Mutating a minibinder against a winged helix regulator

The target is a two component transcriptional regulator of the winged helix family, from the Microgenomates group.

Target sequence, possibly a single domain: MYKILVAEDDKLLANAYKVKLAREGYDVLIAADGNEVISTIDNFVPDLIVLDLIMPKTDGFLVLEHLKKSDKWKNVPVLVSSNLSQSEDIVRATKLGADDYIVKSDLSMKVLGDKIKALLLKKGTPKP

Starting minibinder: GEPSGSRRERRRRLLRRLIEDYEDWLAYAARLILNDPDLRGNPEFMRIYRRSVPEKFREFMREFRRILRQ

Co-folded model of the target and the binder:
Amino acid sequence: MYKILVAEDDKLLANAYKVKLAREGYDVLIAADGNEVISTIDNFVPDLIVLDLIMPKTDGFLVLEHLKKSDKWKNVPVLVSSNLSQSEDIVRATKLGADDYIVKSDLSMKVLGDKIKALLLKKGTPKP
Amino acid sequence: GEPSGSRRERRRRLLRRLIEDYEDWLAYAARLILNDPDLRGNPEFMRIYRRSVPEKFREFMREFRRILRQ
């Protein structure tokens, strides 16, 4: 069972992620800010992270940078989810090492599930 | 000192962005309900949904008033 850590401060969206991804067979943990990501990740040991760039008290770009500089976490796929469709945000996230990007205005739970599946298959092909 | 016209223009820009962000959230919340029977049928999700819509409006109004005071 793949483990998905979702960093999302919006309670409605976070619960939507949890309901839909759990139905798809994932073990889902919600972190409401960057401090919760950092404090939880060692215990949960996620196979993939969905990361909101805009969270209160936390710069999501800094969280992304931290994860991708960590020898322990840099190989865990990070799917960035953002309210903004600005190309500058997408370019910045990609340069920091984001593995894919979804704009929340284009978001459906099917699209989210498909992107998660694709990222896990891509990572898991050389690892049985 | 900044000229008052510049402050007024900054305030209008902040309000426009605030309004756009709120509209995007509403559209997103609506799409969750419209497009996903699993969410509509989940009592816990629906409880959170019913609380989240008015709470988001109150947050919007607080920020709207704060920007008007600048």

Every structure and binding effect described here is computed, not measured.

Round 1. Q: Binder Trp25, in helix 1, hydrogen bonds to target Asp10 and rests on Leu12. What does p.Trp25Phe do? A: The variant is predicted to bind more weakly, so Trp25 stays. Phenylalanine still meets Leu12, but binder Ile48 loses target Lys11 and Leu12. The missing indole NH, which donated the hydrogen bond, is a likely cause.

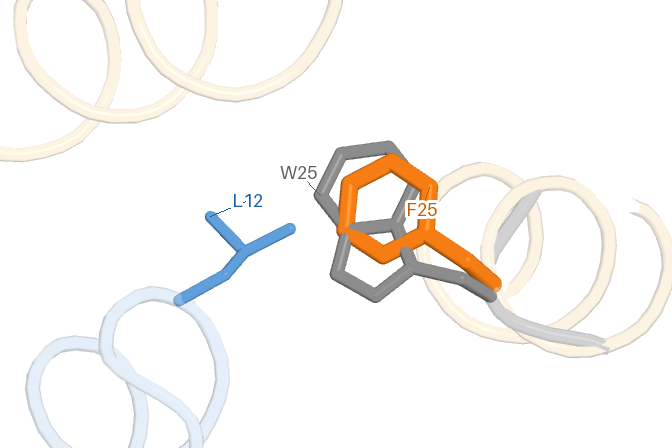
The p.Trp25Phe site beside target Leu12, with the old binder laid onto the new pose, the old side chain gray, the new one orange and target residues blue. Each close-up shows one of several predicted models, with close polar atoms joined by dashes; some don't hold up in repeat predictions, and the text doesn't count them.

Round 2. Q: Binder Leu32, in helix 1, lies against target Leu12 and Ala16. How does p.Leu32Phe fare? A: It comes out ahead in the prediction and enters the working design. The ring keeps those partners and adds target Leu13 and Met109, probably filling this hydrophobic patch more fully.

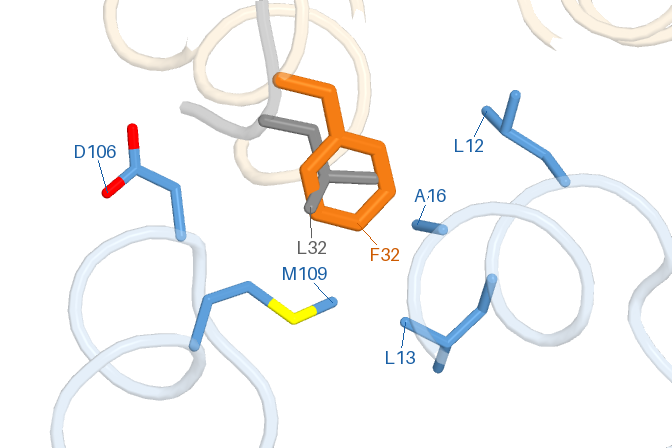
The p.Leu32Phe mutation among target Leu12, Leu13, Ala16, Asp106 and Met109.

Round 3. Q: In helix 3, binder Ile48 touches target Lys11, Leu12 and Asn15. What follows from p.Ile48Ala? A: Predicted affinity is lower, and the mutation is dropped. Alanine reaches only Asn15. The lost packing seems to outweigh a new hydrogen bond from binder Tyr28 to target Asp10.

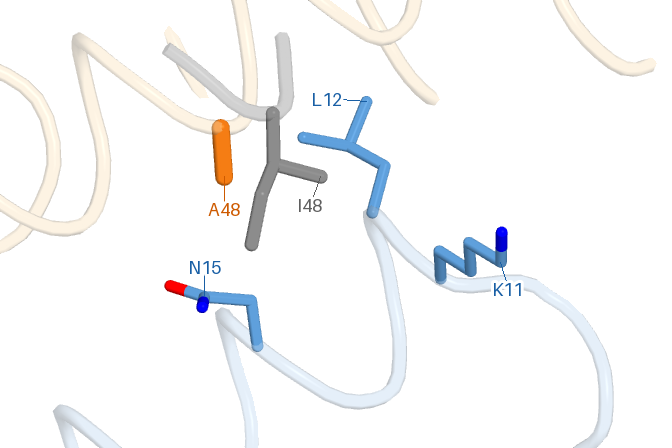
The p.Ile48Ala mutation beside target Lys11, Leu12 and Asn15.

Round 4. Q: Binder Asp38, in helix 2, forms salt bridges with target Lys20 and Arg23. What is the effect of p.Asp38Lys? A: It is expected to reduce affinity greatly and is discarded. Lysine still touches Arg23, but the salt bridges vanish, and its positive charge is probably repelled by this basic surface.

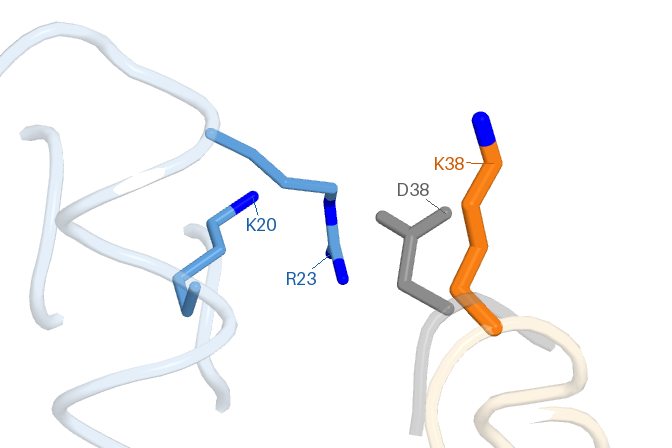
The p.Asp38Lys mutation with target Lys20 and Arg23.

Round 5. Q: Binder Ile48 still meets target Lys11, Leu12 and Asn15. What about p.Ile48Val? A: Predicted affinity is essentially unchanged, and the working design keeps isoleucine. Valine gives up Lys11 but holds Leu12 and Asn15. Set beside alanine, this suggests that reaching Leu12 matters more than reaching Lys11.

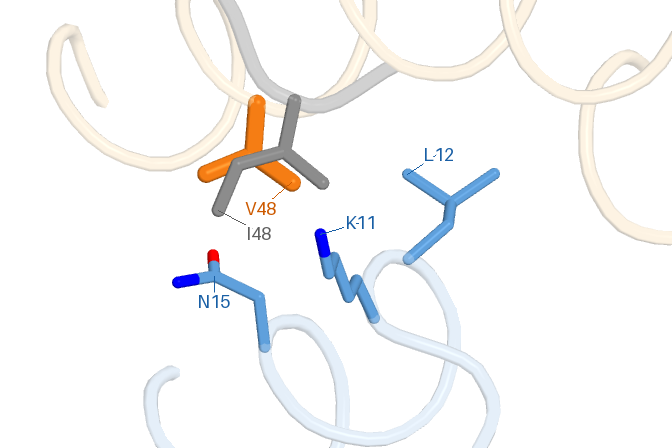
The p.Ile48Val mutation beside target Lys11, Leu12 and Asn15.

Round 6. Q: Binder Asp24, in helix 1, has no lasting contact with the target. What happens with p.Asp24Ile? A: The variant is predicted to bind more tightly and becomes the working design. Isoleucine settles against target Asn83, Lys104 and Ser105, apparently widening the interface. Even polar residues offer carbon atoms for a nonpolar side chain to cover.

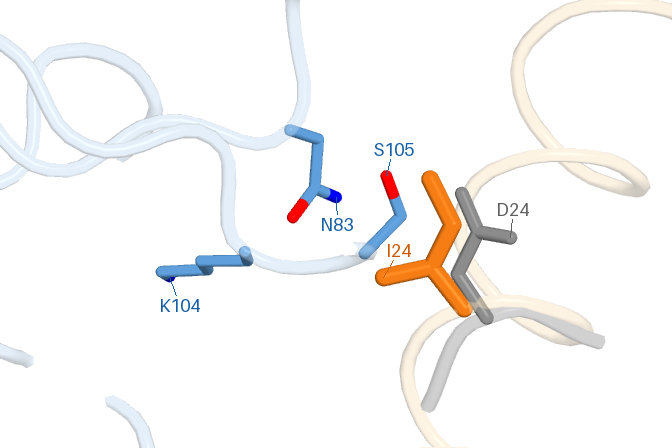
The p.Asp24Ile mutation with target Asn83, Lys104 and Ser105.

Round 7. Q: In binder helix 3, Phe45 sits on target Leu12, Asn15 and Ala16, and Tyr49 on Leu12. How do p.Phe45Met and p.Tyr49Phe fare together? A: They come out far behind in the prediction, and neither is kept. Methionine trades target Leu12 for Val19, while Phe49 retains Leu12. Among other shifts, binder Phe32 leaves Leu12 and binder Arg31 loses a hydrogen bond to the target Lys104 backbone. Rearranged packing around Leu12 may be responsible, but neither mutation can be singled out.

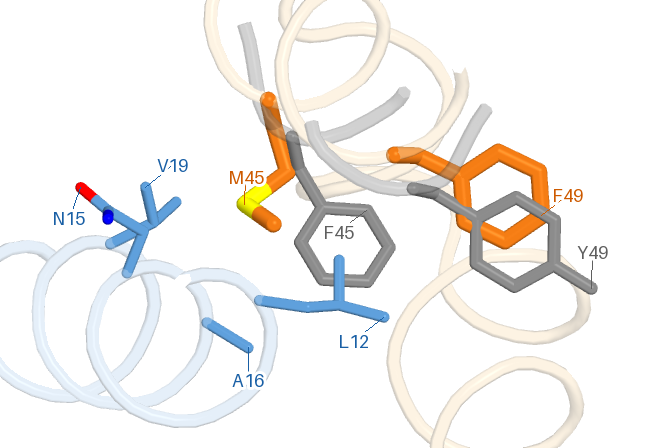
The p.Phe45Met and p.Tyr49Phe mutations with target Leu12, Asn15, Ala16 and Val19.

Round 8. Q: Binder loop residue Asp36 forms a salt bridge with target Lys20, as binder Asp38 does with Lys20 and Arg23. What comes of p.Asp36Glu with p.Asp38Leu? A: Predicted affinity is higher, and both join the working design. The longer Glu36 touches target Met109 and hydrogen bonds to its backbone, while Leu38 lies against target Val19 and Arg23. These contacts seem to more than repay the lost salt bridges, though each mutation's share is unknown.

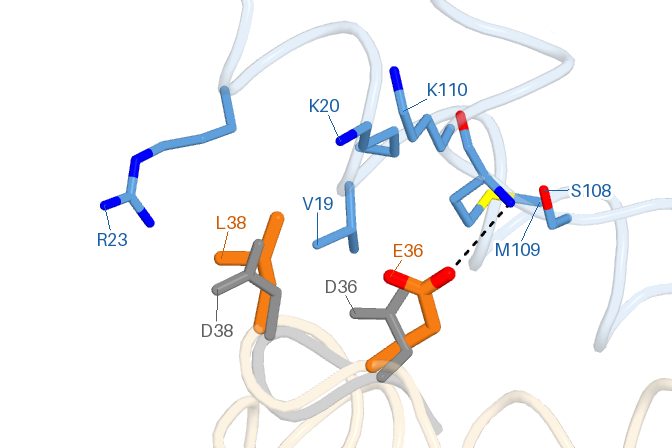
The p.Asp36Glu and p.Asp38Leu mutations with target Val19, Lys20, Arg23, Ser108, Met109 and Lys110.

Round 9. Q: Binder Asn42, in the loop before helix 3, touches target Val19. What does p.Asn42Phe do? A: It is expected to reduce affinity sharply, so Asn42 remains. No reliable binding pose emerges, leaving no contacts to explain the result. The ring may be too bulky for this loop.

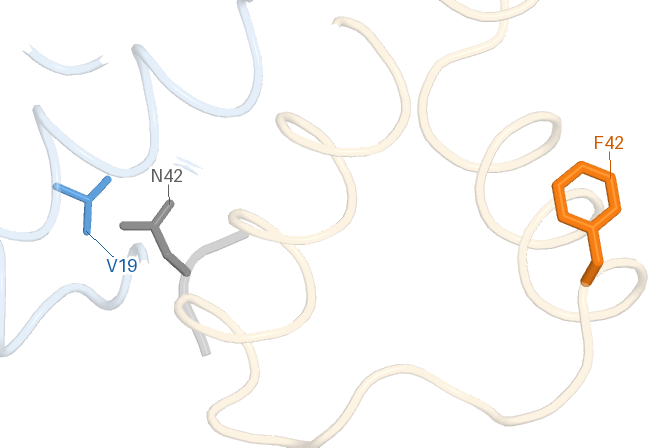
The p.Asn42Phe variant laid onto the earlier design's pose, beside target Val19.

Round 10. Q: In binder helix 1, Asp21 hydrogen bonds to target Asn83, and Phe32 covers target Leu12, Leu13, Ala16 and Met109. What if p.Asp21Gly and p.Phe32Trp are combined? A: The variant is predicted to bind more weakly and is set aside. Glycine only grazes Asn83, and tryptophan exchanges Leu12 for target Leu107. The lost hydrogen bond, glycine's tendency to loosen helices or the larger ring could each contribute.

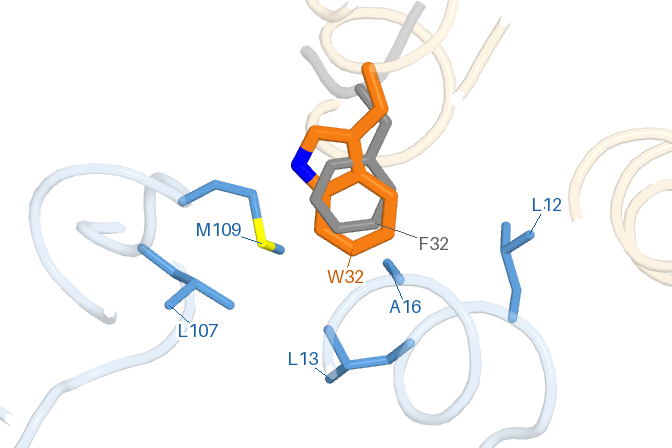
The p.Phe32Trp mutation among target Leu12, Leu13, Ala16, Leu107 and Met109.

Round 11. Q: Binder Ile48 now contacts target Leu12 and Asn15, and binder Tyr49 also meets Leu12. How does p.Ile48Leu with p.Tyr49His turn out? A: Predicted affinity is much lower, and both are dropped. The binder cannot be placed with confidence. Altered branching at 48 or a more polar ring at 49 might disturb the packing around Leu12.

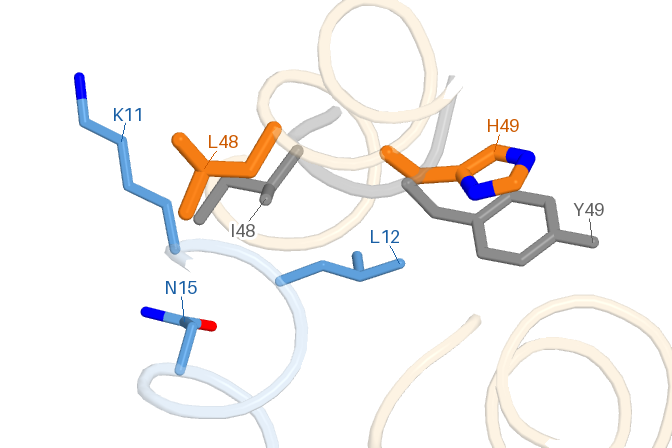
The p.Ile48Leu and p.Tyr49His mutations with target Lys11, Leu12 and Asn15.

Round 12. Q: Binder Ala29, in helix 1, just brushes target Leu12. What results from p.Ala29Phe? A: It comes out far behind in the prediction, and alanine stays. The modelled pose is uncertain. Lying between binder Trp25 and Phe32, this position plausibly has no room for another ring.

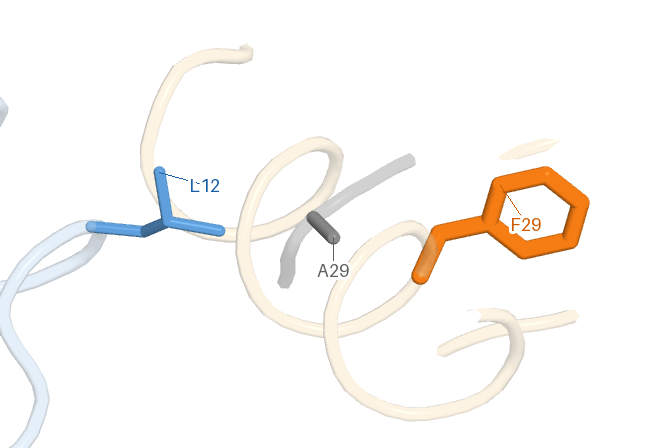
The p.Ala29Phe mutation beside target Leu12.

Round 13. Q: Binder Ile24 meets target Asn83, Lys104 and Ser105, while binder Trp25 hydrogen bonds to target Asp10 and touches Leu12. What do p.Ile24Leu and p.Trp25Phe do together? A: The variant is predicted to bind much more weakly and is not kept. Leu24 misses Lys104, Phe25 cannot hydrogen bond to Asp10, and binder Asp21 loses its bond to Asn83. Round 1 suggests that Phe25 bears some of the cost; the part played by Leu24 is not isolated.

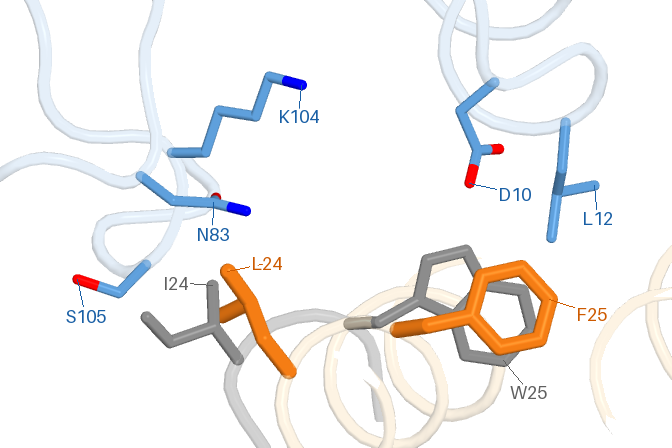
The p.Ile24Leu and p.Trp25Phe mutations with target Asp10, Leu12, Asn83, Lys104 and Ser105.

Round 14. Q: Binder Glu36 rests on target Met109 and hydrogen bonds to its backbone. What about p.Glu36Tyr? A: Predicted affinity is far lower, so glutamate remains. Tyrosine finds no stable partner and the pose shifts, separating binder Asp21 and Ile24 from target Asn83. Glu36 may therefore help position the whole binder.

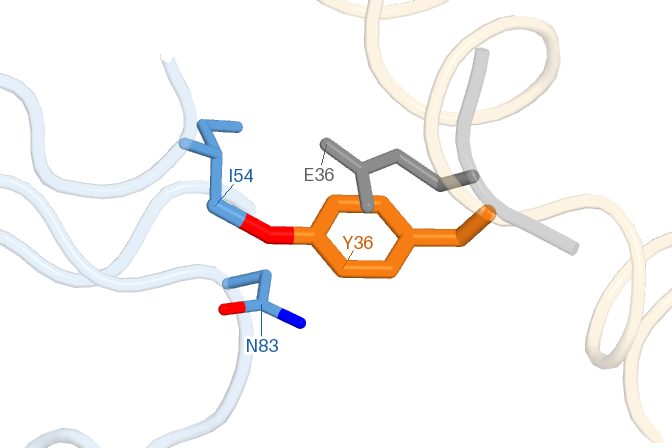
The p.Glu36Tyr site with target Ile54 and Asn83, the old binder laid onto the new pose.

Round 15. Q: Binder Phe45 lies across target Leu12, Asn15 and Ala16. What is the effect of p.Phe45Ser? A: It is expected to reduce affinity greatly and is rejected. No dependable pose is found. Small, polar serine presumably cannot replace the ring's broad nonpolar face.

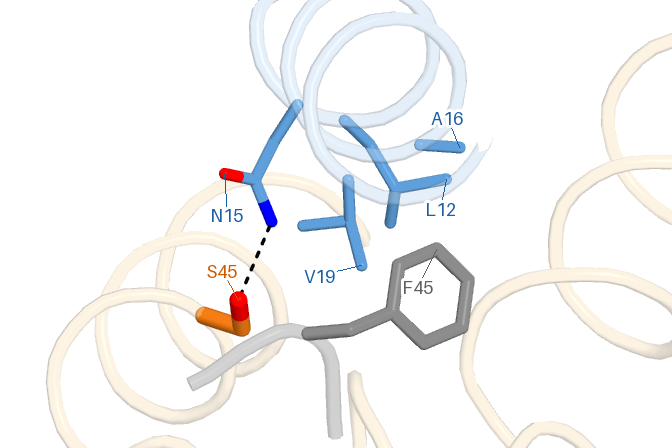
The p.Phe45Ser mutation with target Leu12, Asn15, Ala16 and Val19.

Round 16. Q: Binder Phe32 sits among target Leu12, Leu13, Ala16 and Met109. How does p.Phe32Glu fare? A: It comes out far behind in the prediction, and Phe32 stays. Glutamate touches only target Ser108, and binder Arg31 loses its hydrogen bond to the target Leu107 backbone. Burying a charge in this hydrophobic patch is probably too costly.

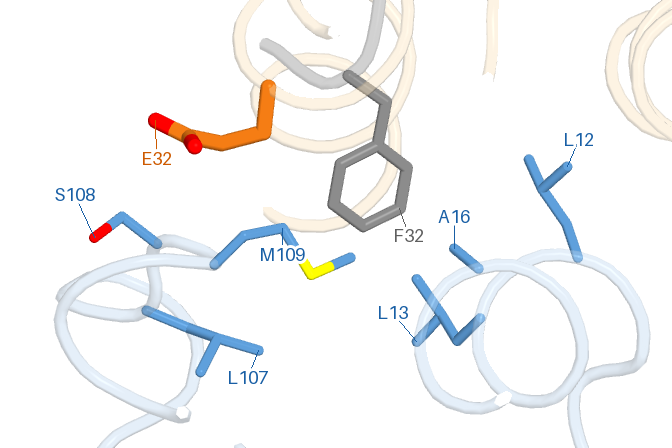
The p.Phe32Glu mutation with target Leu12, Leu13, Ala16, Leu107, Ser108 and Met109.

The best design is the working design from round 8, carrying p.Asp24Ile, p.Leu32Phe, p.Asp36Glu and p.Asp38Leu. It is predicted to bind far more tightly than the starting minibinder, with a confidently modelled interface.

Final sequence: GEPSGSRRERRRRLLRRLIEDYEIWLAYAARFILNEPLLRGNPEFMRIYRRSVPEKFREFMREFRRILRQ

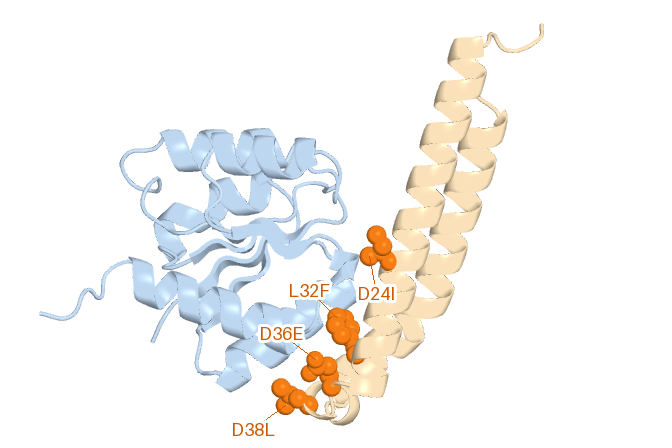
The whole final complex, with the target pale blue, the binder pale orange and side chains that differ from the start as orange spheres.

The predictions favor a binder that covers target Leu12, Leu13, Ala16 and Met109 with closely fitted nonpolar side chains. On the binder, that means phenylalanine at 32 and 45, supported by isoleucine or valine at 48 and by Tyr49. Around this core, they favor tryptophan at 25 to hydrogen bond with target Asp10, and isoleucine at 24 to reach target Asn83, Lys104 and Ser105. Binder Glu36 and Leu38, taken together, do better against the target's Met109 backbone, Val19 and Arg23 than the original salt-bridging aspartates do at their sites.

The predictions disfavor a negative charge at binder position 32, a positive charge at 38, bulky rings at 29, 36 and 42, very small side chains at 45 and 48, and loss of the hydrogen bond donor at 25.